# Antibody variants against quinol monooxygenase YgiN

The target is quinol monooxygenase YgiN from Hyphomicrobiales.

Target sequence: MSYIVVARWVAKKEHQGDIERILQEFVPQCLTEPGCRSFVAHQSVERPQEFLLYEHYGEEKDFTDHQATSHFKELVLQRAVPLLESRERVPYRILA

Starting antibody Fv, with heavy chain (HC) and light chain (LC) each numbered sequentially: VH: QVQLVQSGAEVKKPGASVKVSCKASGYTFTDDYMHWVRQAPGQGLEWMGWISPKDGLTNFAQIFQGRVTLTRDTSISTAYMDLNRLKSDDTAVYYCARDDLDFPGSVSIVLDVWGAGTTVTVSS VL: DIQMTQSPSSLSASVGDRVTITCQASQDTDEPLNWYQQQPGKAPKLLIYDTSKLQTGVPSRFSGSGSGTDFTFTISSLQPEDIGTYYCQQYYQQLTFGGGTKLEIK

The predicted pose of the binder on its target:
Amino acid sequence: MSYIVVARWVAKKEHQGDIERILQEFVPQCLTEPGCRSFVAHQSVERPQEFLLYEHYGEEKDFTDHQATSHFKELVLQRAVPLLESRERVPYRILA
Amino acid sequence: QVQLVQSGAEVKKPGASVKVSCKASGYTFTDDYMHWVRQAPGQGLEWMGWISPKDGLTNFAQIFQGRVTLTRDTSISTAYMDLNRLKSDDTAVYYCARDDLDFPGSVSIVLDVWGAGTTVTVSS
Amino acid sequence: DIQMTQSPSSLSASVGDRVTITCQASQDTDEPLNWYQQQPGKAPKLLIYDTSKLQTGVPSRFSGSGSGTDFTFTISSLQPEDIGTYYCQQYYQQLTFGGGTKLEIK
Repeated sequence: MSYIVVARWVAKKEHQGDIERILQEFVPQCLTEPGCRSFVAHQSVERPQEFLLYEHYGEEKDFTDHQATSHFKELVLQRAVPLLESRERVPYRILA
Repeated sequence: QVQLVQSGAEVKKPGASVKVSCKASGYTFTDDYMHWVRQAPGQGLEWMGWISPKDGLTNFAQIFQGRVTLTRDTSISTAYMDLNRLKSDDTAVYYCARDDLDFPGSVSIVLDVWGAGTTVTVSS
Repeated sequence: DIQMTQSPSSLSASVGDRVTITCQASQDTDEPLNWYQQQPGKAPKLLIYDTSKLQTGVPSRFSGSGSGTDFTFTISSLQPEDIGTYYCQQYYQQLTFGGGTKLEIK
């Protein structure tokens, strides 16, 4: 069944723009994954350092496959995460 | 076969600099990241930083900021680690290690291939 | 920055014994953890990646488990060639190793 992941990223103040650019490069690559049904990156209007990623996978294995991609490891783990103050990700199931 | 071949042992005086090379073979050098890790005698592993050979982007452990420079020459598939203002406690074995972005089935950063290490001795 | 607390710092065991090493992260990064073996005089070698997966060529007596902040590495039946120092590793913003566990054979 569908597997939803919600990620919250808070960029370091001096790196907000870098995170914007990384996400603009990252999201199109995520959408090429067979198991990624949608992937939408949002930036908080009120707090521009804060980002919300809404990720929809066909099943939990598709999220594991997403994490194993070279674009995830490079753009998220190697490049984005060092520029963040914090990162959280939490799975959800669809209620409605 | 993937191999990382490091330059030979170095003996330096305090205040000097050292440059260690790591020549990669058996894979496309620009596809993966290279990490540098050191180990003082009788001590554990200490991460120094990484470089992306594709574009030269680097990331360093905080304690090495300003003293370490990581570079590469993609024409000869070689990564370099420069450490300046050497002190006696910089005496260590220095390793390069490959971070394979396509490591099969992995969802984390993994150092799958290591060089044999380069001993740097700093003594007065 | 993440701190990795590895326990014990050293241990001595007999051939055939079950050996357990633990690694605790200072916070839950939602990242898996890797294990390396360093035999005397050699470079480290990857044994286990993503918490529980064995690297190619690694004997099945080695295993890993855990989640959150608590991770365990096990050798089910210690062999003479298993001497060395074992390190856990996680990458979150920076790459962090545990302090190491020196394993000796009685």

Every structure and binding outcome here is a computational prediction, not a measurement.

## 1. HC I109->P

Q: What does HC I109->P, in CDR-H3, do to the starting design?

A: The variant underperforms in silico, so the starting design remains the parent. I109 rests against the target's helical residues L77 and Q78, while proline reaches only L77. Hydrogen bonds from HC Y33 to target E74, and from HC W50 and LC Y91 to target Q78, disappear. HC F103 gains a backbone hydrogen bond to target K73, and LC Y91 settles against L77, bonding to its backbone. Proline's rigid ring may suit this loop poorly.

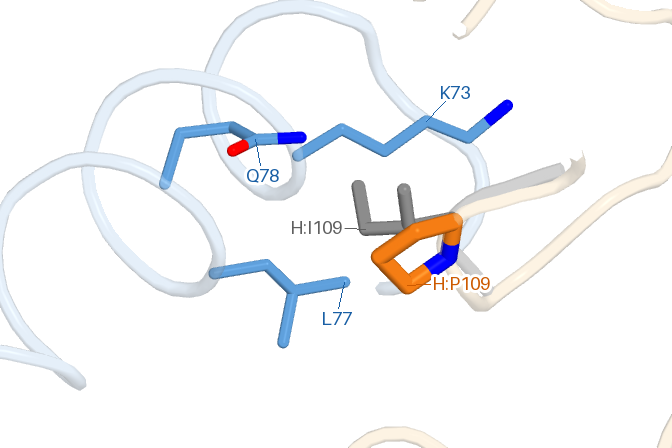
HC I109->P beside target K73, L77 and Q78, with the old side chain gray, the new one orange and target residues blue. Throughout, dashed lines are the polar contacts of just the one model drawn; the description keeps to bonds found in a majority of the models.

## 2. HC Y33->G

Q: How does HC Y33->G, in CDR-H1, fare?

A: It outperforms the parent in silico and is carried forward. The tyrosine hydrogen-bonds to target E74 and R79 and leans on E74 and Q78, whereas glycine only grazes Q78. Target Q78 loses its hydrogen bonds with HC W50 and LC Y91 and its contact with HC I109, but now meets HC L101. HC F103 gains a backbone bond to target K73, and LC Y91 bonds to the backbone of target L77. Removing the ring may let the neighboring loops settle differently against the helix.

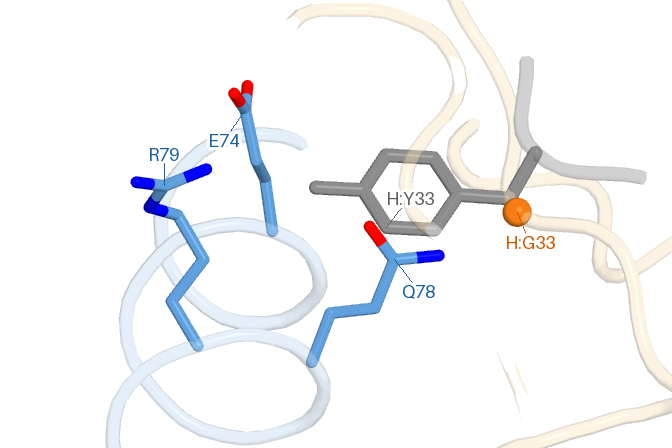
HC Y33->G with target E74, Q78 and R79.

## 3. HC S106->I

Q: What follows from HC S106->I in CDR-H3?

A: This variant underperforms in silico and is dropped. Serine and isoleucine make the same backbone hydrogen bond to target K73, so the contacts leave the decline unexplained.

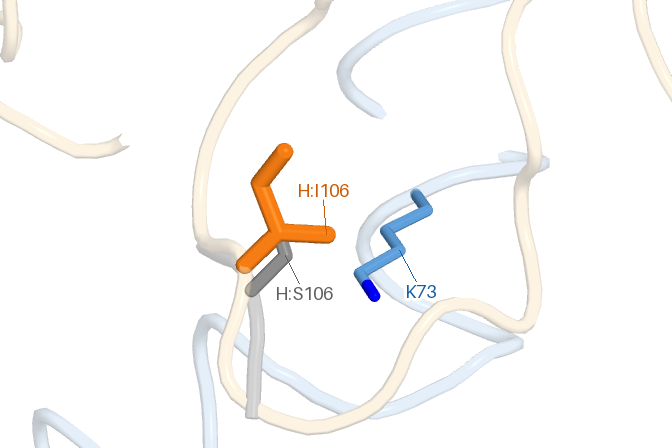
HC S106->I next to target K73.

## 4. HC F103->L

Q: How does HC F103->L, in the same loop, compare with the parent?

A: The two are about level in silico, and F103 stays. Its backbone hydrogen bond to target K73 gives way to a faint contact with leucine. Neither that bond nor the aromatic ring appears essential.

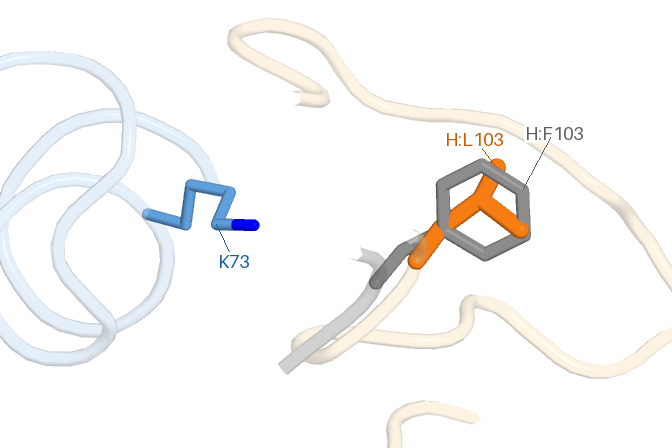
HC F103->L near target K73.

## 5. HC D99->Y

Q: What happens with HC D99->Y in CDR-H3?

A: The variant roughly ties the parent in silico and is not adopted. Aspartate hydrogen-bonds to target Q78, while tyrosine lies against K73 and Q78. The added surface contact may offset the lost polar bond.

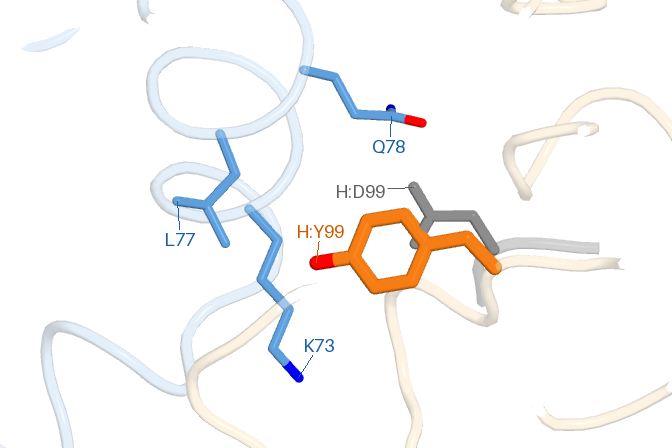
HC D99->Y with target K73, L77 and Q78.

## 6. HC N59->K

Q: What is the effect of HC N59->K in CDR-H2?

A: Lysine underperforms in silico, and the parent keeps N59. Either residue touches target P82, so no lost contact accounts for the result. One possibility is that a positive charge is unwelcome beside this nonpolar proline, on a helix that also carries R79.

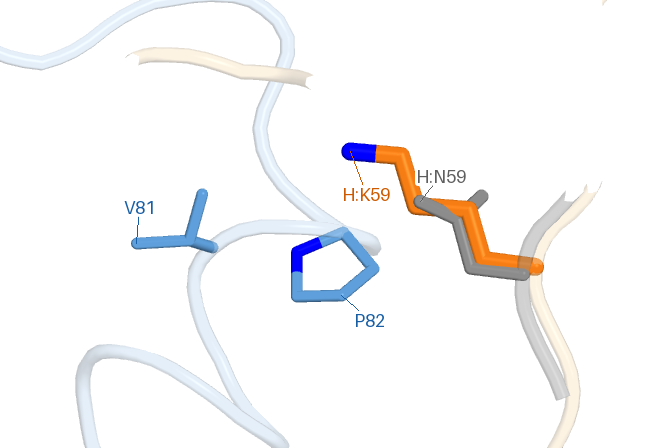
HC N59->K beside target V81 and P82.

## 7. HC S106->Y

Q: How does CDR-H3 respond to HC S106->Y?

A: In silico, the variant performs much like the parent, which stands. The backbone hydrogen bond to target K73 survives, although HC L101 loses touch with target E74. Since tyrosine is tolerated where isoleucine is not, size alone cannot explain this position's preferences.

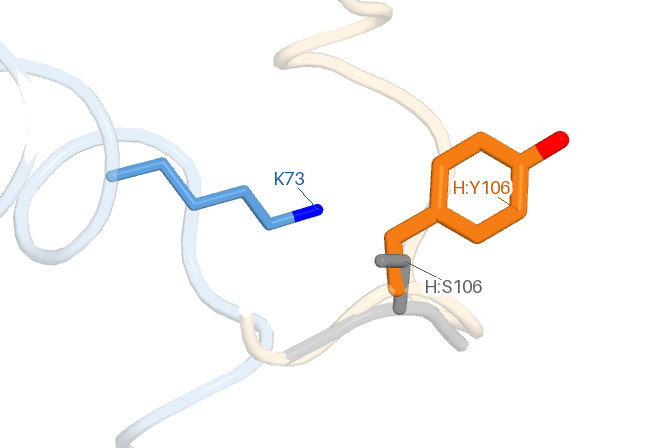
HC S106->Y next to target K73.

## 8. HC D32->N

Q: What comes of HC D32->N in CDR-H1?

A: There is no clear change in silico, so D32 remains. Aspartate only brushes target Q78, and asparagine has no consistent contact with the target. A charge this peripheral probably contributes little.

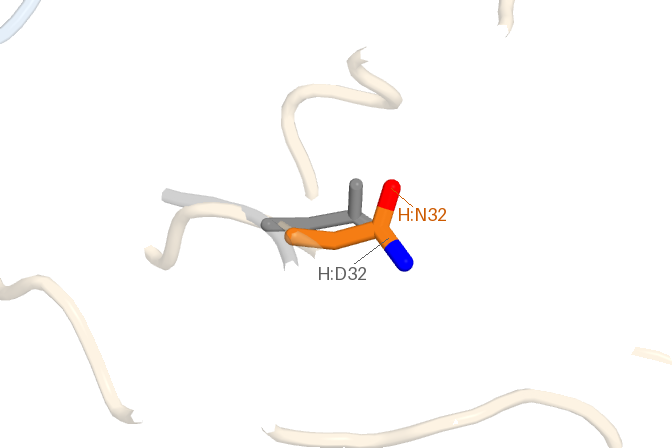
HC D32->N, with no target residue close enough to be drawn.

## 9. HC L101->N

Q: Where does HC L101->N, in CDR-H3, leave the design?

A: It stays about even with the parent in silico, and the mutation is set aside. Leucine lies along target K73, E74 and Q78, with a backbone hydrogen bond to K73. Asparagine trades all of this for a hydrogen bond to Q78. These long polar target side chains offer both carbon stems and bonding tips, which may explain why either chemistry serves.

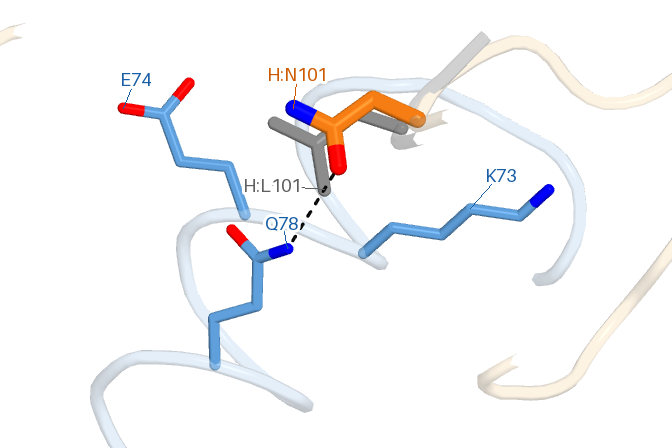
HC L101->N with target K73, E74 and Q78.

## 10. LC Q93->M

Q: What does LC Q93->M do in CDR-L3?

A: Methionine outperforms glutamine in silico, and this variant becomes the parent. By this stage, Q93 hydrogen-bonds to the backbone of target E85. M93 gives that up and nestles against target L84, S86 and R87, where a loop runs into a strand. HC W50 also gains contact with target P82. A flexible, nonpolar side chain plausibly fits the leucine and the arginine's carbon stem better than an amide does.

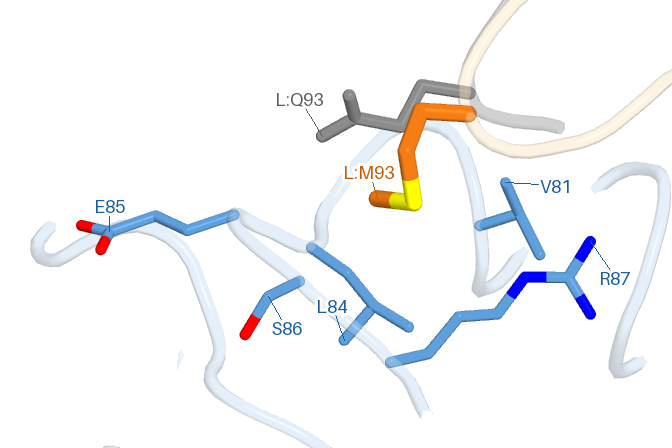
LC Q93->M among target V81, L84, E85, S86 and R87.

## 11. HC V107->T

Q: What is the result of HC V107->T in CDR-H3?

A: The variant outperforms its parent in silico and takes its place. Threonine, nearly the same shape as valine, keeps the contacts with target Q67 and A68. Next door, HC S106 adds a side-chain hydrogen bond to target K73, and LC M93 now reaches target V81. A hydroxyl may suit this partly polar stretch of helix, or the benefit may come indirectly through those new contacts.

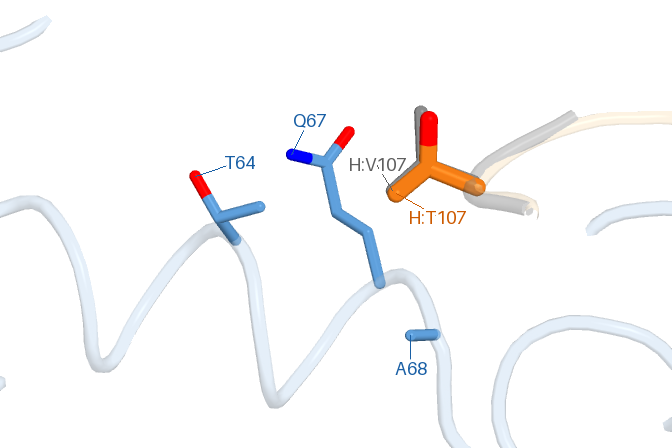
HC V107->T beside target T64, Q67 and A68.

## 12. HC N59->F

Q: How does HC N59->F fare in CDR-H2?

A: It roughly matches the parent in silico and is not kept. Phenylalanine sits against target P82 as asparagine does, while LC M93 loses contact with target V81. That a large neutral ring is tolerated suggests lysine's trouble lies in its charge more than its bulk.

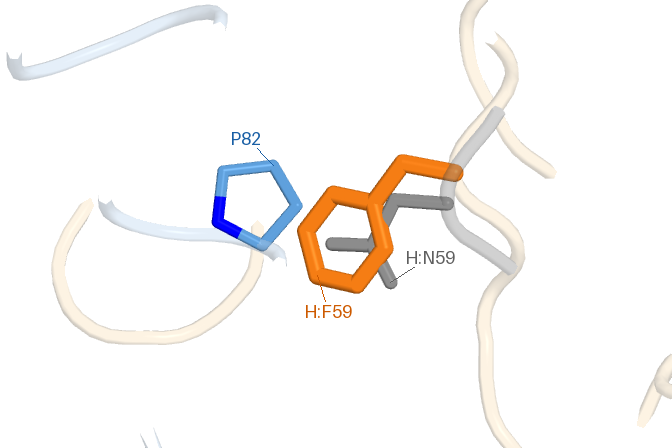
HC N59->F next to target P82.

## 13. LC D30->N

Q: What happens with LC D30->N in CDR-L1?

A: Performance in silico is essentially unchanged, and D30 stays. Neutral asparagine loses the salt bridge with R89 on the target's strand but keeps the backbone hydrogen bond to it. The bridge may be dispensable because neighboring LC E31 also pairs with R89 in the parent.

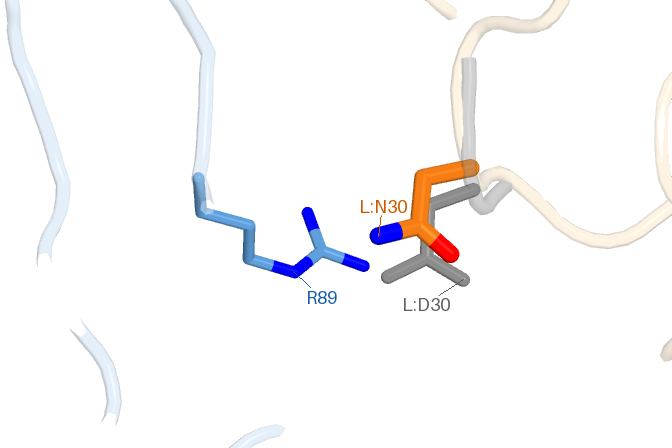
LC D30->N next to target R89.

## 14. LC M93->R

Q: How does LC M93->R, in CDR-L3, compare?

A: Arginine underperforms in silico, so methionine is retained. Contacts with target V81, L84, S86 and R87 are exchanged for contact with E85 and a hydrogen bond to its backbone. HC S106 also loses its side-chain bond to target K73. Arginine thus behaves much like the earlier glutamine, suggesting that nonpolar contact is worth more here than a bond to E85. Repulsion from target R87 may add to the cost.

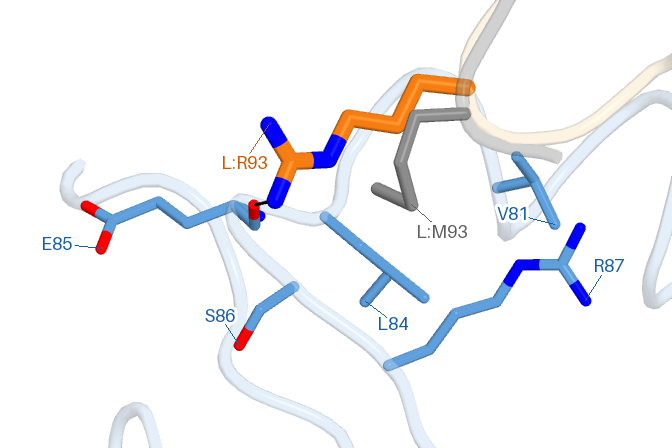
LC M93->R among target V81, L84, E85, S86 and R87.

## 15. HC L101->V

Q: What does HC L101->V do in CDR-H3?

A: Valine is on a par with leucine in silico, and the parent is unchanged. The smaller side chain still meets target K73, E74 and Q78, and the backbone bond to K73 holds. Together with the asparagine variant, this suggests a permissive position.

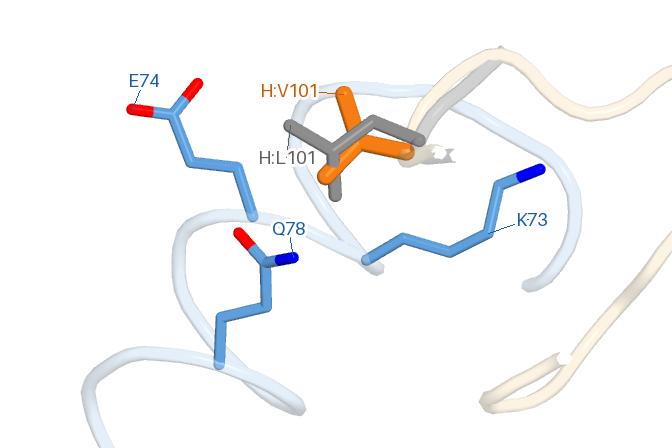
HC L101->V with target K73, E74 and Q78.

## 16. HC G33->Y

Q: What follows when HC G33->Y restores the original CDR-H1 residue?

A: The reversion performs about as well as the parent in silico, and G33 is kept. Where glycine hardly reaches target Q78, tyrosine presses against E74 and Q78, though without its original hydrogen bonds. HC K54 loses its salt bridge with target E74, and HC I109 loses contact with target L77. These changes may cancel out, and glycine's earlier advantage seems to depend on the rest of the design.

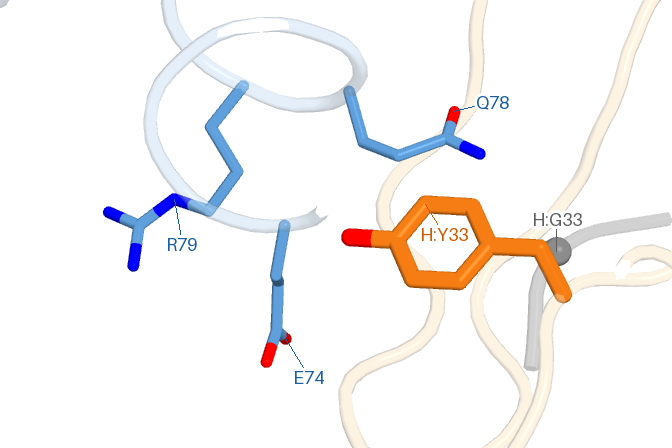
HC G33->Y with target E74, Q78 and R79.

## 17. HC D102->N

Q: What is the effect of HC D102->N in CDR-H3?

A: Little separates variant and parent in silico, so D102 remains. Either residue only skims target S70 and K73. The aspartate forms no salt bridge with that lysine, so its charge probably matters little.

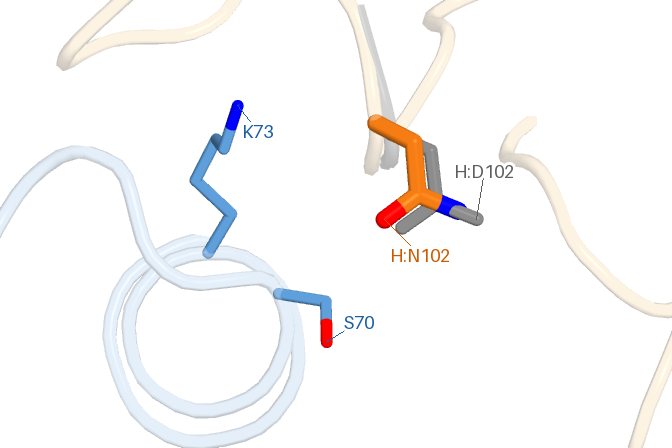
HC D102->N near target S70 and K73.

## 18. HC S106->M

Q: How does HC S106->M, in CDR-H3, turn out?

A: It underperforms in silico and is discarded. The backbone hydrogen bond to target K73 persists, but methionine cannot replace the bond made by serine's hydroxyl. That is at most part of the reason, because isoleucine also underperforms in a parent lacking that bond. Serine and the tolerated tyrosine both carry a hydroxyl, so some polarity may be preferred beside the lysine.

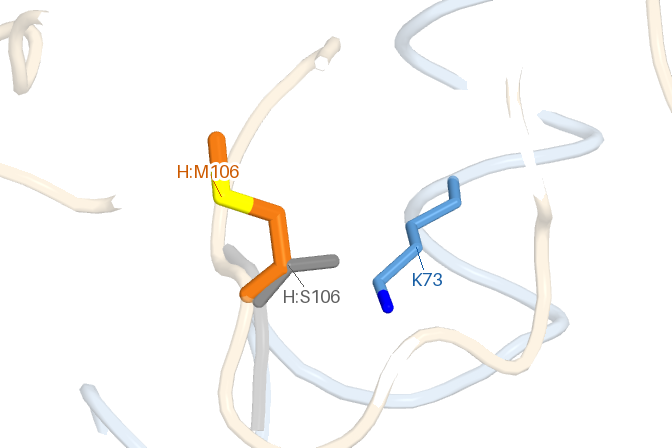
HC S106->M next to target K73.

## The best design

The best design is variant 11, which combines HC Y33->G, LC Q93->M and HC V107->T. It outperforms the starting design in silico by a wide margin, and its interface is predicted with confidence.

Final sequence: VH: QVQLVQSGAEVKKPGASVKVSCKASGYTFTDDGMHWVRQAPGQGLEWMGWISPKDGLTNFAQIFQGRVTLTRDTSISTAYMDLNRLKSDDTAVYYCARDDLDFPGSTSIVLDVWGAGTTVTVSS VL: DIQMTQSPSSLSASVGDRVTITCQASQDTDEPLNWYQQQPGKAPKLLIYDTSKLQTGVPSRFSGSGSGTDFTFTISSLQPEDIGTYYCQQYYMQLTFGGGTKLEIK

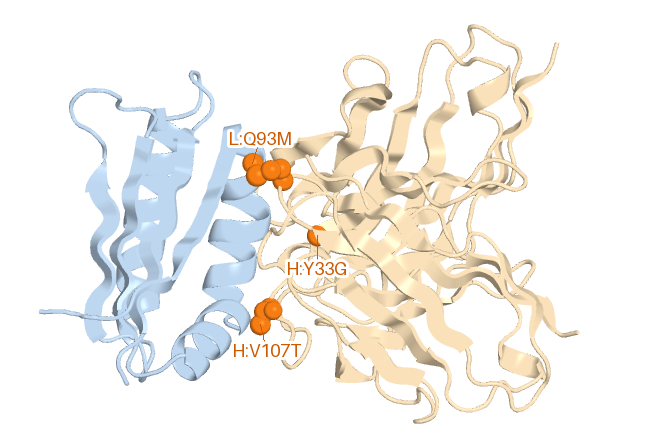
The whole final complex, with the target pale blue, the binder pale orange and the side chains that differ from the start shown as orange spheres.

## What this target wants from a binder

The predictions favor a binder that covers the target's helical surface from Q67 to P82 and continues onto the strand bearing R87 and R89.

Along the helices, CDR-H3 carries much of the interface. Target K73 takes backbone hydrogen bonds from HC L101, F103 and S106, as well as serine's hydroxyl. Threonine is favored over valine at HC 107, against target Q67 and A68, and isoleucine over proline at HC 109, against target L77. HC D99 bonds to target Q78, although tyrosine serves about equally. In CDR-H2, W50 meets target Q78, K54 pairs with E74 and L57 rests against R79, though none of these is tested by mutation. Glycine at HC 33 helps early on, but tyrosine does about as well in the final setting.

Toward the strand, the predictions favor a flexible nonpolar residue at LC 93, with methionine covering target V81, L84, S86 and R87. LC Y91 and Y92 add contact and hydrogen bonds at target L77 and R87, respectively. The acidic LC D30 and E31 complement the target's arginines, although the charge on D30 appears optional.

The changes to avoid are proline at HC 109, isoleucine or methionine at HC 106, lysine at HC 59 and arginine at LC 93. The substitutions tried at HC 32, 99, 101, 102 and 103 make little difference to predicted binding.